The target is a BFD-like [2Fe-2S]-binding domain-containing protein from Planctomycetota.

Target sequence: MKPDDNLCLCFHVSRRKVEQFIRVEQPRRASELSQCFGAGTGCGWCRPFLQRLFDSSQPDSESLPEPERYQSDRQDYRQQQSGER

Starting antibody Fv, numbered sequentially along each chain: VH: DVQLQESGPSLVKPSQTLSLTCSVTGDSVTSNIWSWIRKFPGNRLEYMGYVEADGETYYNPSLKSRISITRDTSKNQYYLDLNSVTTEDTATYYCANGWGSYWGQGTLVTVSA VL: DIVLTQSPATLSVTPGNSVSLSCRASQSIDSYLHWYQQKSHESPRLLIKAAYTLVSGIPSRFSGSGSGTDFTLSINSVETEDFGMYFCQQLFSPPRTFGGGTKLEIK

Modelled complex:
């Protein structure tokens, strides 16, 4: 996942915006990343990845999935979340 | 500055479709979550649903068979359609961004024969 | 659905006194909770985001605390402009839900 790829697909929040928020605002919890344009408050798919960036000493070096895999796995997550057929 | 404005009829007959428009300025309907919320008499708020930046929708299960949220990116508007209304759907309807920081001023819709 | 239970339903207070409003979630919602104020004939106004972060432009007499299931909105030295309805909202899991509200009224 490149810096300009969207980490939160619900709000179109890029990885770069999240990393910049961490650096500038120095949040005390991962849930404060929701203040970065609402990240993590849609379907919730991106929350584990927000946590990973938050916990990292060097967020820009974190290995995150490629956009195609990330989007595909999110679709599976959303279907499980709804429980619908 | 982001601004939202609801528009549509104030009176709808039972069994008809309630249709509302939210006009958005200062942000794009393709770059955020955009929501519909209603407030019933008696101060009960219900989150009806939303459209995500990628166009995917979420509907409250209580409304799932009756609700549709769509958008027109060229007009920068999004819409609520609520089918088969009853008097129980009488409420003030709000549009809001997904974070909840910007709300329209609300429009009262009365469902009455 | 995540149920938010607000208490008390009505809170009567003399201006100048401090109050606390409770919101309790039926399961953990971390800090994904907003507090809104709504006065008669107005739209909801976001006061506190993410459980405890004061929104820019909201008076500092408002504060939020809590995480998990138990949340509190505190108003230090209530002013006459503060009377109205207060709602909590969870943004943790769809459907997003609101509490039933607390009416803050003059004693």
């Amino acid at each position: 996942m490149k810096p300009d790829d969207n980490l939160c697909l619900c709000f179109h929040v890029s990885r770069r915006k999240v990393e910049q928020f961490i650096r500038v605002e120095q949040p005390r919890r991962a849930s404060e990343l929701s203040q970065c344009f609402g990240a993590g408050t849609g379907c919730g798919w991106c929350r584990p990845f927000l946590q990973r960036l938050f916990d990292s000493s060097q967020p820009d070096s974190e290995s995150l999935p490629e956009p195609e895999r990330y989007q595909s796995d999110r679709q599976d997550y959303r279907q499980q979340q709804s429980g619908e057929r | 500055d982001v601004q939202l404005q609801e528009s549509g009829p104030s009176l709808v007959k039972p069994s008809q479709t309630l249709s509302l428009t939210c006009s958005v300025t200062g942000d794009s309907v393709t770059s955020n979550i955009w929501s519909w919320i209603r407030k019933f008499p008696g101060n009960r708020l219900e989150y009806m649903g939303y459209v995500e930046a990628d166009g995917e929708t979420y509907y409250n299960p209580s409304l799932k068979s009756r609700i549709s949220i769509t958008r027109d990116t060229s007009k920068n508007q999004y819409y609520l359609d609520l089918n088969s209304v009853t008097t129980e759907d009488t409420a003030t309807y709000y549009c809001a961004n997904g974070w909840g920081s910007y709300w329209g001023q609300g429009t009262l819709v009365t469902v009455s024969a | 659905d995540i149920v938010l239970t607000q208490s008390p339903a009505t809170l009567s207070v003399t201006p100048g006194n401090s109050v606390s409003l409770s919101c309790r979630a039926s399961q953990s919602i971390d800090s994904y909770l907003h507090w809104y104020q709504q006065k008669s004939h107005e739209s909801p106004r976001l006061l506190i985001k993410a459980a405890y972060t004061l929104v820019s432009g909201i008076p500092s007499r408002f504060s939020g605390s809590g995480s998990g299931t138990d949340f509190t909105l505190s108003i230090n030295s209530v002013e006459t402009e503060d009377f109205g309805m207060y709602f909590c909202q969870q943004l943790f899991s769809p459907p997003r839900t609101f509490g039933g509200g607390t009416k803050l009224e003059i004693k």

All structures and binding effects here are model predictions, not experimental findings.

## Mutant 1: VH position 33

Would you keep VH p.Ile33Leu or drop it? Keep it; predicted binding improves, and this becomes the working design.

In CDR-H1, isoleucine rests against the target's loop residues Cys10 and Phe11, while leucine touches only Phe11. Elsewhere, VL Ala50 meets target Gln35 and VL Arg96 adds a hydrogen bond to target Thr41. Moving the side chain's branch point may let the whole interface settle more comfortably.

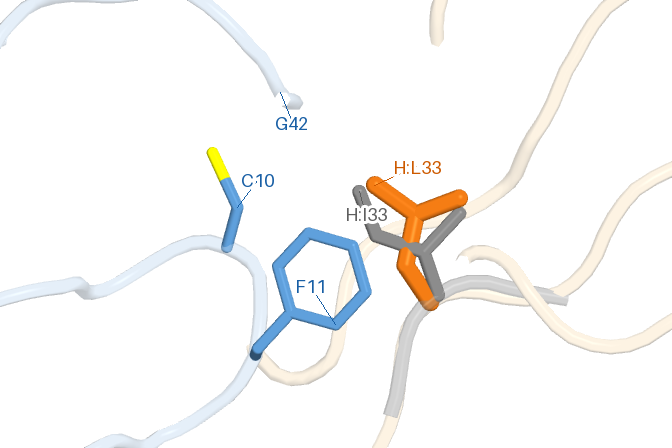
VH p.Ile33Leu with target Cys10, Phe11 and Gly42; in close-ups the old side chain is gray, the new one orange and the target blue. These views use one predicted model apiece and draw its polar contacts as dashes; a bond that most other predictions lack is treated as absent in the text.

## Mutant 2: VL position 32

True or false: VL p.Tyr32Ser strengthens binding. False; predicted binding gets far weaker, and tyrosine stays.

This CDR-L1 ring lies against target Ser31, Ser34, Thr41 and Arg47, spanning helix and loop. With serine, the antibody cannot be placed reliably on the target. So small a side chain probably leaves that broad surface uncovered.

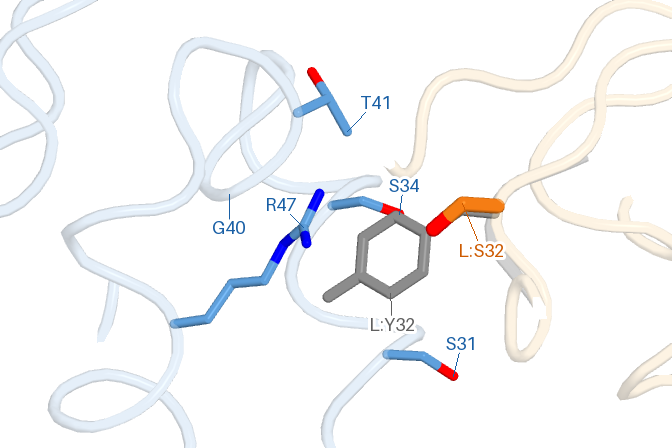
VL p.Tyr32Ser near target Ser31, Ser34, Thr41 and Arg47.

## Mutant 3: VL position 50

Is binding gained or reduced with VL p.Ala50His? Neither; the prediction is about the same, so alanine remains.

In CDR-L2, alanine touches only target Gln35. Histidine extends along that helix to Ser31 and Glu32, hydrogen bonding to their backbone and to the Ser31 side chain. The cost of burying a polar ring may cancel what those bonds offer.

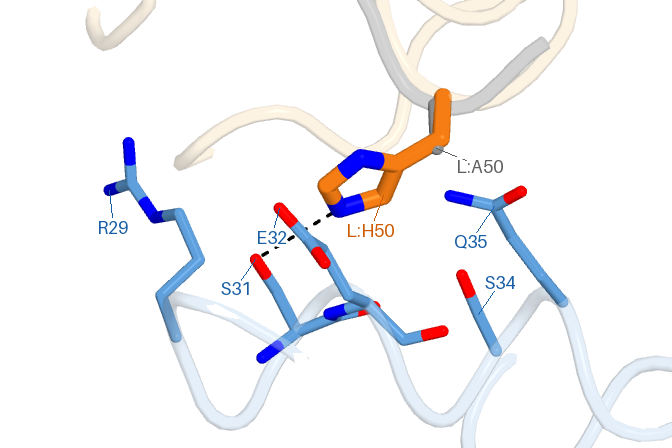
VL p.Ala50His beside target Ser31, Glu32 and Gln35.

## Mutant 4: VH position 52

Would VH p.Glu52Tyr bind less well than the working design? No, it is expected to bind about as well, and is not adopted.

The CDR-H2 glutamate touches target Cys10 and forms salt bridges with Arg74 and Arg78. Tyrosine gives up the charge pairing and lies against target Cys10, Gly42, Cys43 and Arg78. VH Glu56 also reaches target Arg78, while VH Trp99 and VL Arg96 lose interactions with target Thr41. It looks like an even trade of charge for surface.

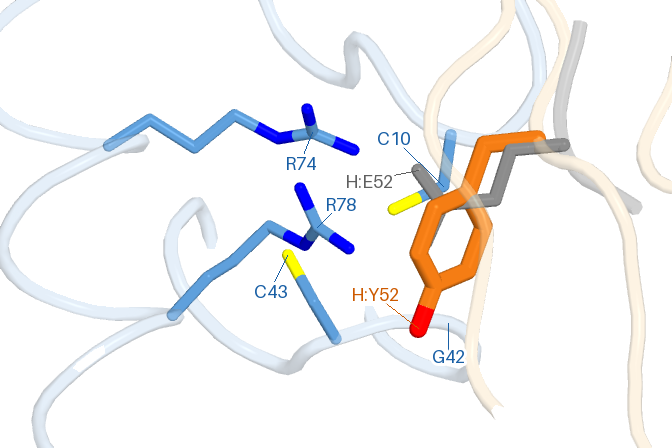
VH p.Glu52Tyr among target Cys10, Gly42, Cys43, Arg74 and Arg78.

## Mutant 5: VH positions 53 and 99, VL position 94

What do VH p.Ala53Pro + VH p.Trp99Ser + VL p.Pro94Ser do to binding? They sharply impair it in the prediction, and all are discarded.

No dependable binding arrangement emerges. VH Ala53 makes a backbone hydrogen bond with target Cys10, which proline, lacking an amide hydrogen, could disrupt. VH Trp99 in CDR-H3 covers target Ser34, Gln35, Gly38 and Thr41, more than serine could. VL Pro94 only grazes the target but may shape CDR-L3. The blame cannot be divided.

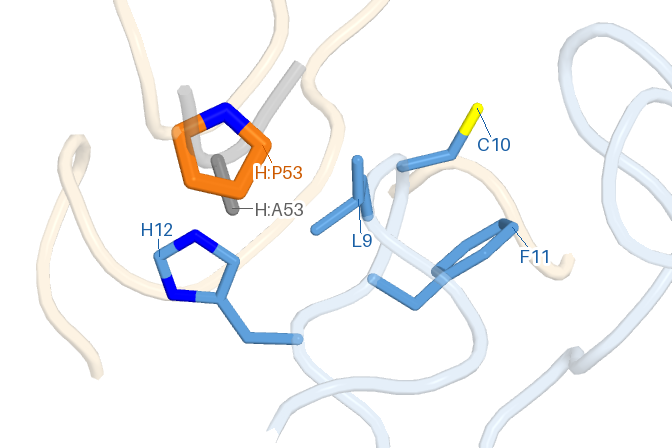
VH p.Ala53Pro by target Leu9, Cys10, Phe11 and His12.

## Mutant 6: VL position 31

Is VL p.Ser31Val one to keep or to drop? Keep it; computed binding improves, and valine joins the working design.

The CDR-L1 serine hydrogen bonds to target Arg29. Valine instead nestles against target Arg29 and Ser31. Arginine has a hydrocarbon stalk behind its charged tip, and nonpolar contact there may be worth more than a hydrogen bond that water could replace.

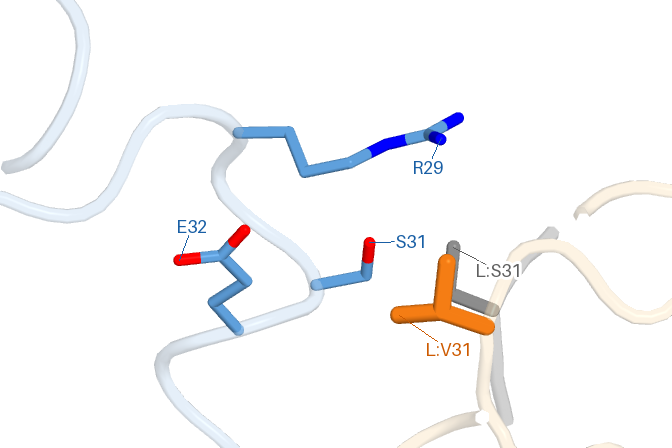
VL p.Ser31Val beside target Arg29, Ser31 and Glu32.

## Mutant 7: VL positions 30, 32 and 92

True or false: VL p.Asp30Asn + VL p.Tyr32Ser + VL p.Phe92Leu strengthens binding. False; modelled binding is much weaker, and the working design stands.

Before the change, VL Asp30 forms a salt bridge with target Arg29, and VL Phe92 leans on target Arg47. Afterward, the complex has no trustworthy geometry. Asparagine removes a charge and leucine a ring, but VL p.Tyr32Ser does similar damage alone, so little can be learned about its companions.

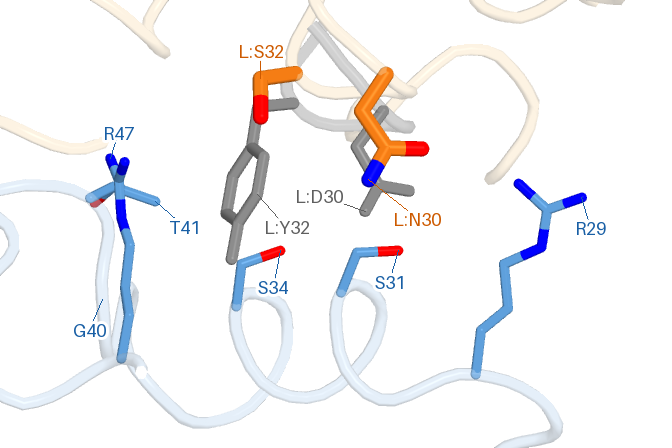
VL p.Tyr32Ser + VL p.Asp30Asn near target Arg29, Ser31, Ser34, Thr41 and Arg47.

## Mutant 8: VH position 52, VL position 92

Is binding gained or reduced with VH p.Glu52Asp + VL p.Phe92Asp? Gained, by a large predicted margin, and both mutations carry forward.

The shorter VH Asp52 preserves the contact with target Cys10 and the salt bridge to Arg74. In CDR-L3, VL Asp92 keeps the backbone hydrogen bond to target Arg47 and replaces ring contact with a salt bridge. VL Tyr52 also reaches target Arg28, while VL Arg96 loses a hydrogen bond to target Thr41. The new charge pair is an appealing explanation, though neither mutation is tested alone.

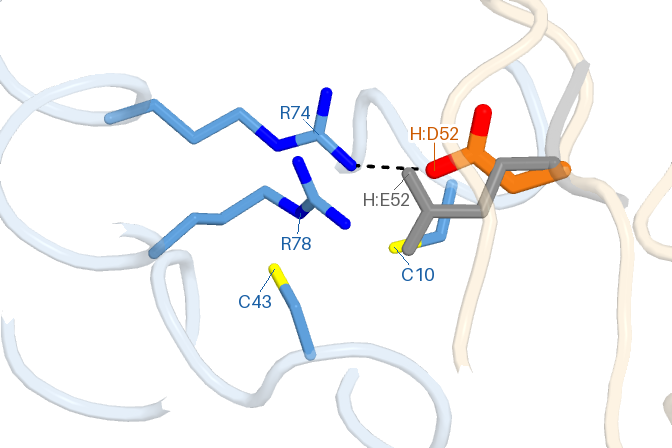
VH p.Glu52Asp with target Cys10, Cys43, Arg74 and Arg78.

## Mutant 9: VH position 98, VL positions 32 and 91

Would VH p.Gly98Asn + VL p.Tyr32Gln + VL p.Leu91Ser bind less well than the working design? Yes, far less well by prediction, so none is kept.

Where glycine scarcely meets target Phe11, VH Asn98 presses against it and hydrogen bonds to target Thr41. However, VL Gln32 only skims the tyrosine's patch, and VL Ser91 loses leucine's contact with target Thr41, though its backbone still bonds to target Arg47. Thinner coverage around Thr41 plausibly outweighs the added bond.

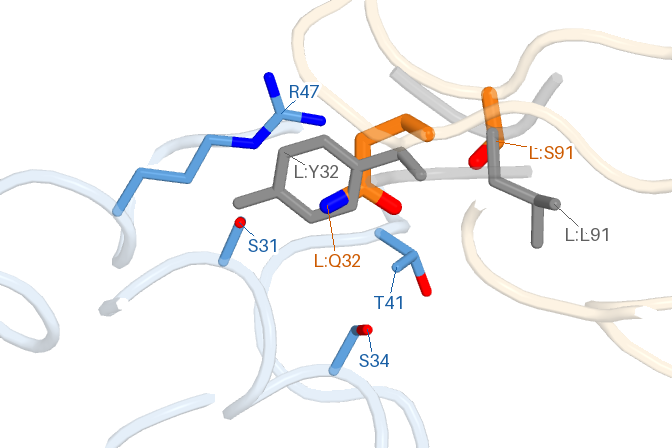
VL p.Tyr32Gln + VL p.Leu91Ser facing target Ser31, Ser34, Thr41 and Arg47.

## Mutant 10: VH positions 99 and 101, VL position 33

How do VH p.Trp99Tyr + VH p.Ser101Glu + VL p.Leu33Phe affect binding? They improve it in the model, and all enter the working design.

Like tryptophan, VH Tyr99 covers target Ser34, Gln35 and Gly38, but it also hydrogen bonds to Ser34. Framework residue VL Lys49 gains contact with target Gln35. VH position 101 and VL position 33 have no consistent target contact before or after. The tyrosine is the most visible candidate, but the others could help by shaping the loops.

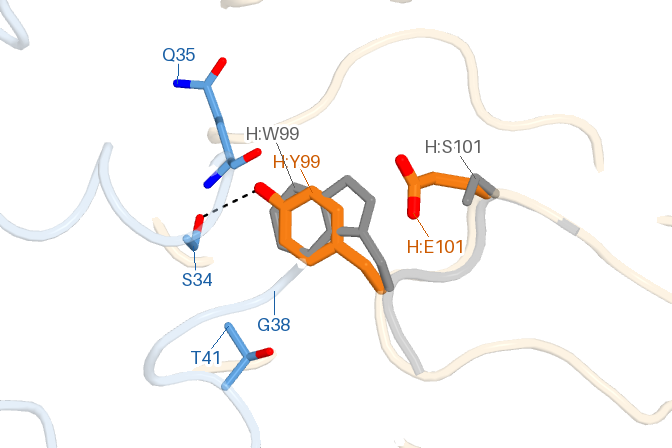
VH p.Trp99Tyr + VH p.Ser101Glu, with target Ser34, Gln35, Gly38 and Thr41.

## Mutant 11: VL position 50

On this working design, would you keep VL p.Ala50His or drop it? Drop it; predicted binding suffers badly.

Histidine now touches only target Gln35, as alanine does, without the hydrogen bonds seen in mutant 3. VL Ser67 loses its bond to target Arg29, while VH Tyr50 gains one to the backbone of target Cys43. These shifts do not fully explain so large a loss. Intervening mutations may have left less room for the ring, so a once-neutral change needs retesting.

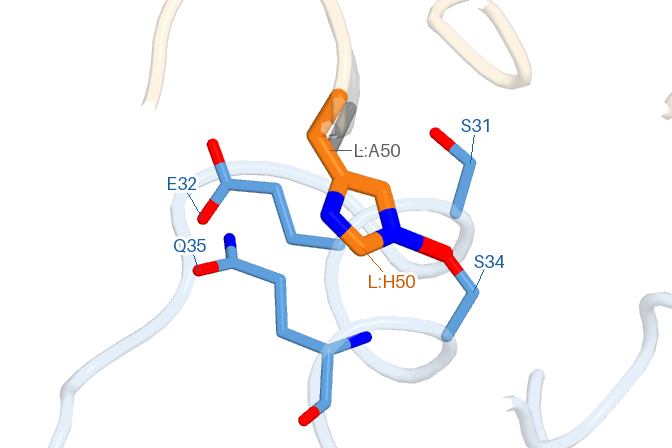
VL p.Ala50His with target Ser31, Glu32, Ser34 and Gln35.

## Mutant 12: VL position 31

True or false: VL p.Val31Ile strengthens binding. False; predicted binding is essentially unchanged, and valine is retained.

Both side chains sit against target Arg29, Ser31 and Glu32. With isoleucine, VL Asp30 loses close contact with target Ser31, and VL Ser67 its hydrogen bond to target Arg29. Valine seems large enough already.

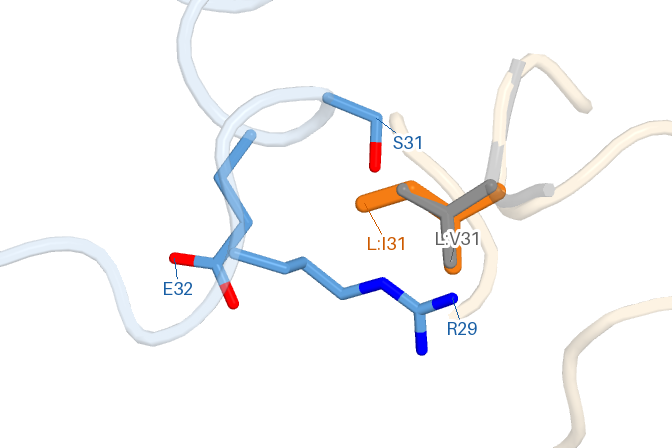
VL p.Val31Ile against target Arg29, Ser31 and Glu32.

## Mutant 13: VH position 52, VL position 31

Is binding gained or reduced with VH p.Asp52Glu + VL p.Val31Ser? Reduced, the model predicts, so neither reversion is kept.

VH Glu52 adds a salt bridge to target Arg78, but its neighbors VH Asp54, Glu56 and Thr57 lose hydrogen bonds to target His12, Gln75 and Arg78, respectively. VL Ser31 trades valine's nonpolar contacts for a hydrogen bond to target Ser31. That reversal of mutant 6 could explain the loss, though the longer acid may also unsettle CDR-H2.

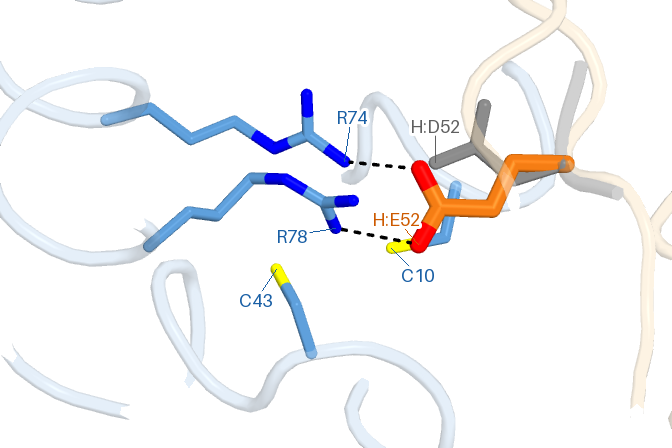
VH p.Asp52Glu near target Cys10, Cys43, Arg74 and Arg78.

## Mutant 14: VH position 54, VL positions 30 and 32

Would VH p.Asp54Ile + VL p.Asp30Tyr + VL p.Tyr32Ser bind less well than the working design? Yes; expected binding falls steeply, and the set is rejected.

VH Ile54 touches target Leu9 and His12 but forfeits aspartate's hydrogen bond to His12 and salt bridge to Arg74, an arginine that VH Glu56 now pairs with. VL Tyr30 loses the salt bridge to target Arg29 and merely brushes target Ser31. VL Ser32 offers only a hydrogen bond to target Ser34. The missing ring at VL position 32 may be enough, obscuring the cost of removing the acids.

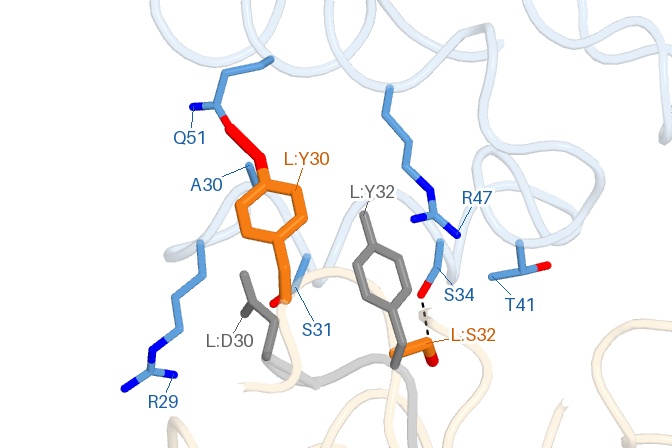
VL p.Tyr32Ser + VL p.Asp30Tyr near target Arg29, Ser31, Ser34, Thr41 and Arg47.

## Mutant 15: VH position 98, VL position 32

What becomes of binding with VH p.Gly98Asn + VL p.Tyr32Leu? It is greatly impaired in the prediction, and the working design is unchanged.

VH Asn98 again meets target Phe11 and hydrogen bonds to target Thr41. VL Leu32 makes only glancing contact with target Ser31, Ser34, Thr41 and Arg47, suggesting that hydrophobicity cannot replace the ring's reach and flat shape. Asparagine is never tested alone and may share the blame.

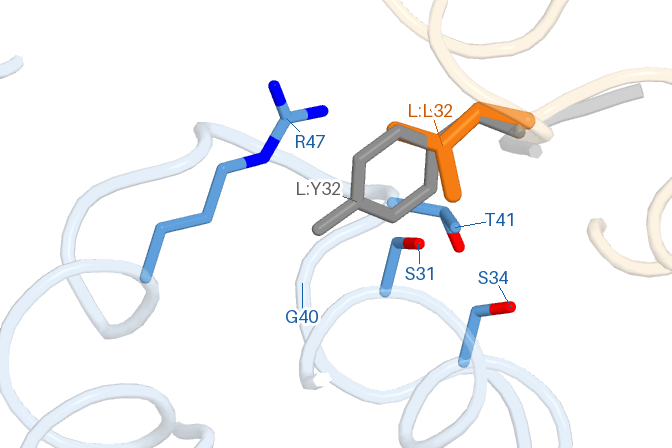
VL p.Tyr32Leu facing target Ser31, Ser34, Thr41 and Arg47.

## What the target wants

The best design overall is mutant 10, predicted to bind far better than the start, with a confidently modelled interface. It carries VH p.Ile33Leu + p.Glu52Asp + p.Trp99Tyr + p.Ser101Glu and VL p.Ser31Val + p.Leu33Phe + p.Phe92Asp.

Final sequence: VH: DVQLQESGPSLVKPSQTLSLTCSVTGDSVTSNLWSWIRKFPGNRLEYMGYVDADGETYYNPSLKSRISITRDTSKNQYYLDLNSVTTEDTATYYCANGYGEYWGQGTLVTVSA VL: DIVLTQSPATLSVTPGNSVSLSCRASQSIDVYFHWYQQKSHESPRLLIKAAYTLVSGIPSRFSGSGSGTDFTLSINSVETEDFGMYFCQQLDSPPRTFGGGTKLEIK

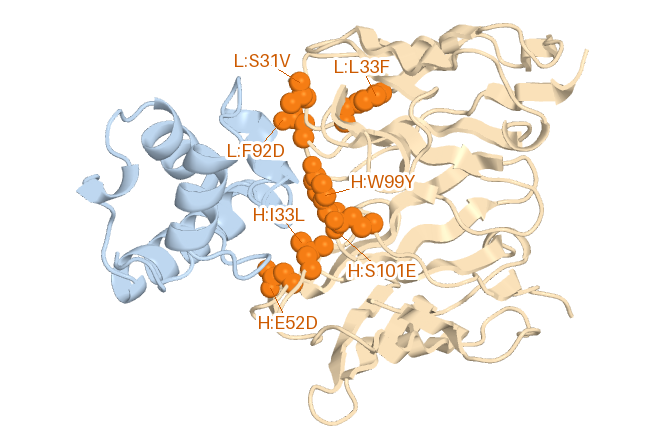
The final complex, with the target pale blue, the antibody pale orange and side chains that differ from the start as orange spheres.

The predictions favor aromatic coverage of the target surface around Ser34. VL Tyr32 has the strongest support, since every mutant lacking it fares far worse. VH Tyr99 adds a ring that can also hydrogen bond.

They also favor acids facing the target's arginines: VL Asp30 at Arg29, VL Asp92 at Arg47, VH Asp52 and Asp54 at Arg74, and VH Glu56 at Arg78. Their individual worth is uncertain, and tyrosine matches glutamate at VH position 52.

Modest nonpolar side chains suit the remaining sites: VH Leu33 at target Phe11, valine or isoleucine at VL position 31 beside target Arg29, and VL Ala50 at target Gln35.

The models argue against shrinking VL Tyr32 or adding histidine at VL position 50 in the final design. More tentatively, they favor preserving VH Ala53's backbone bond to target Cys10, a large ring at VH position 99, and VL Leu91 against target Thr41.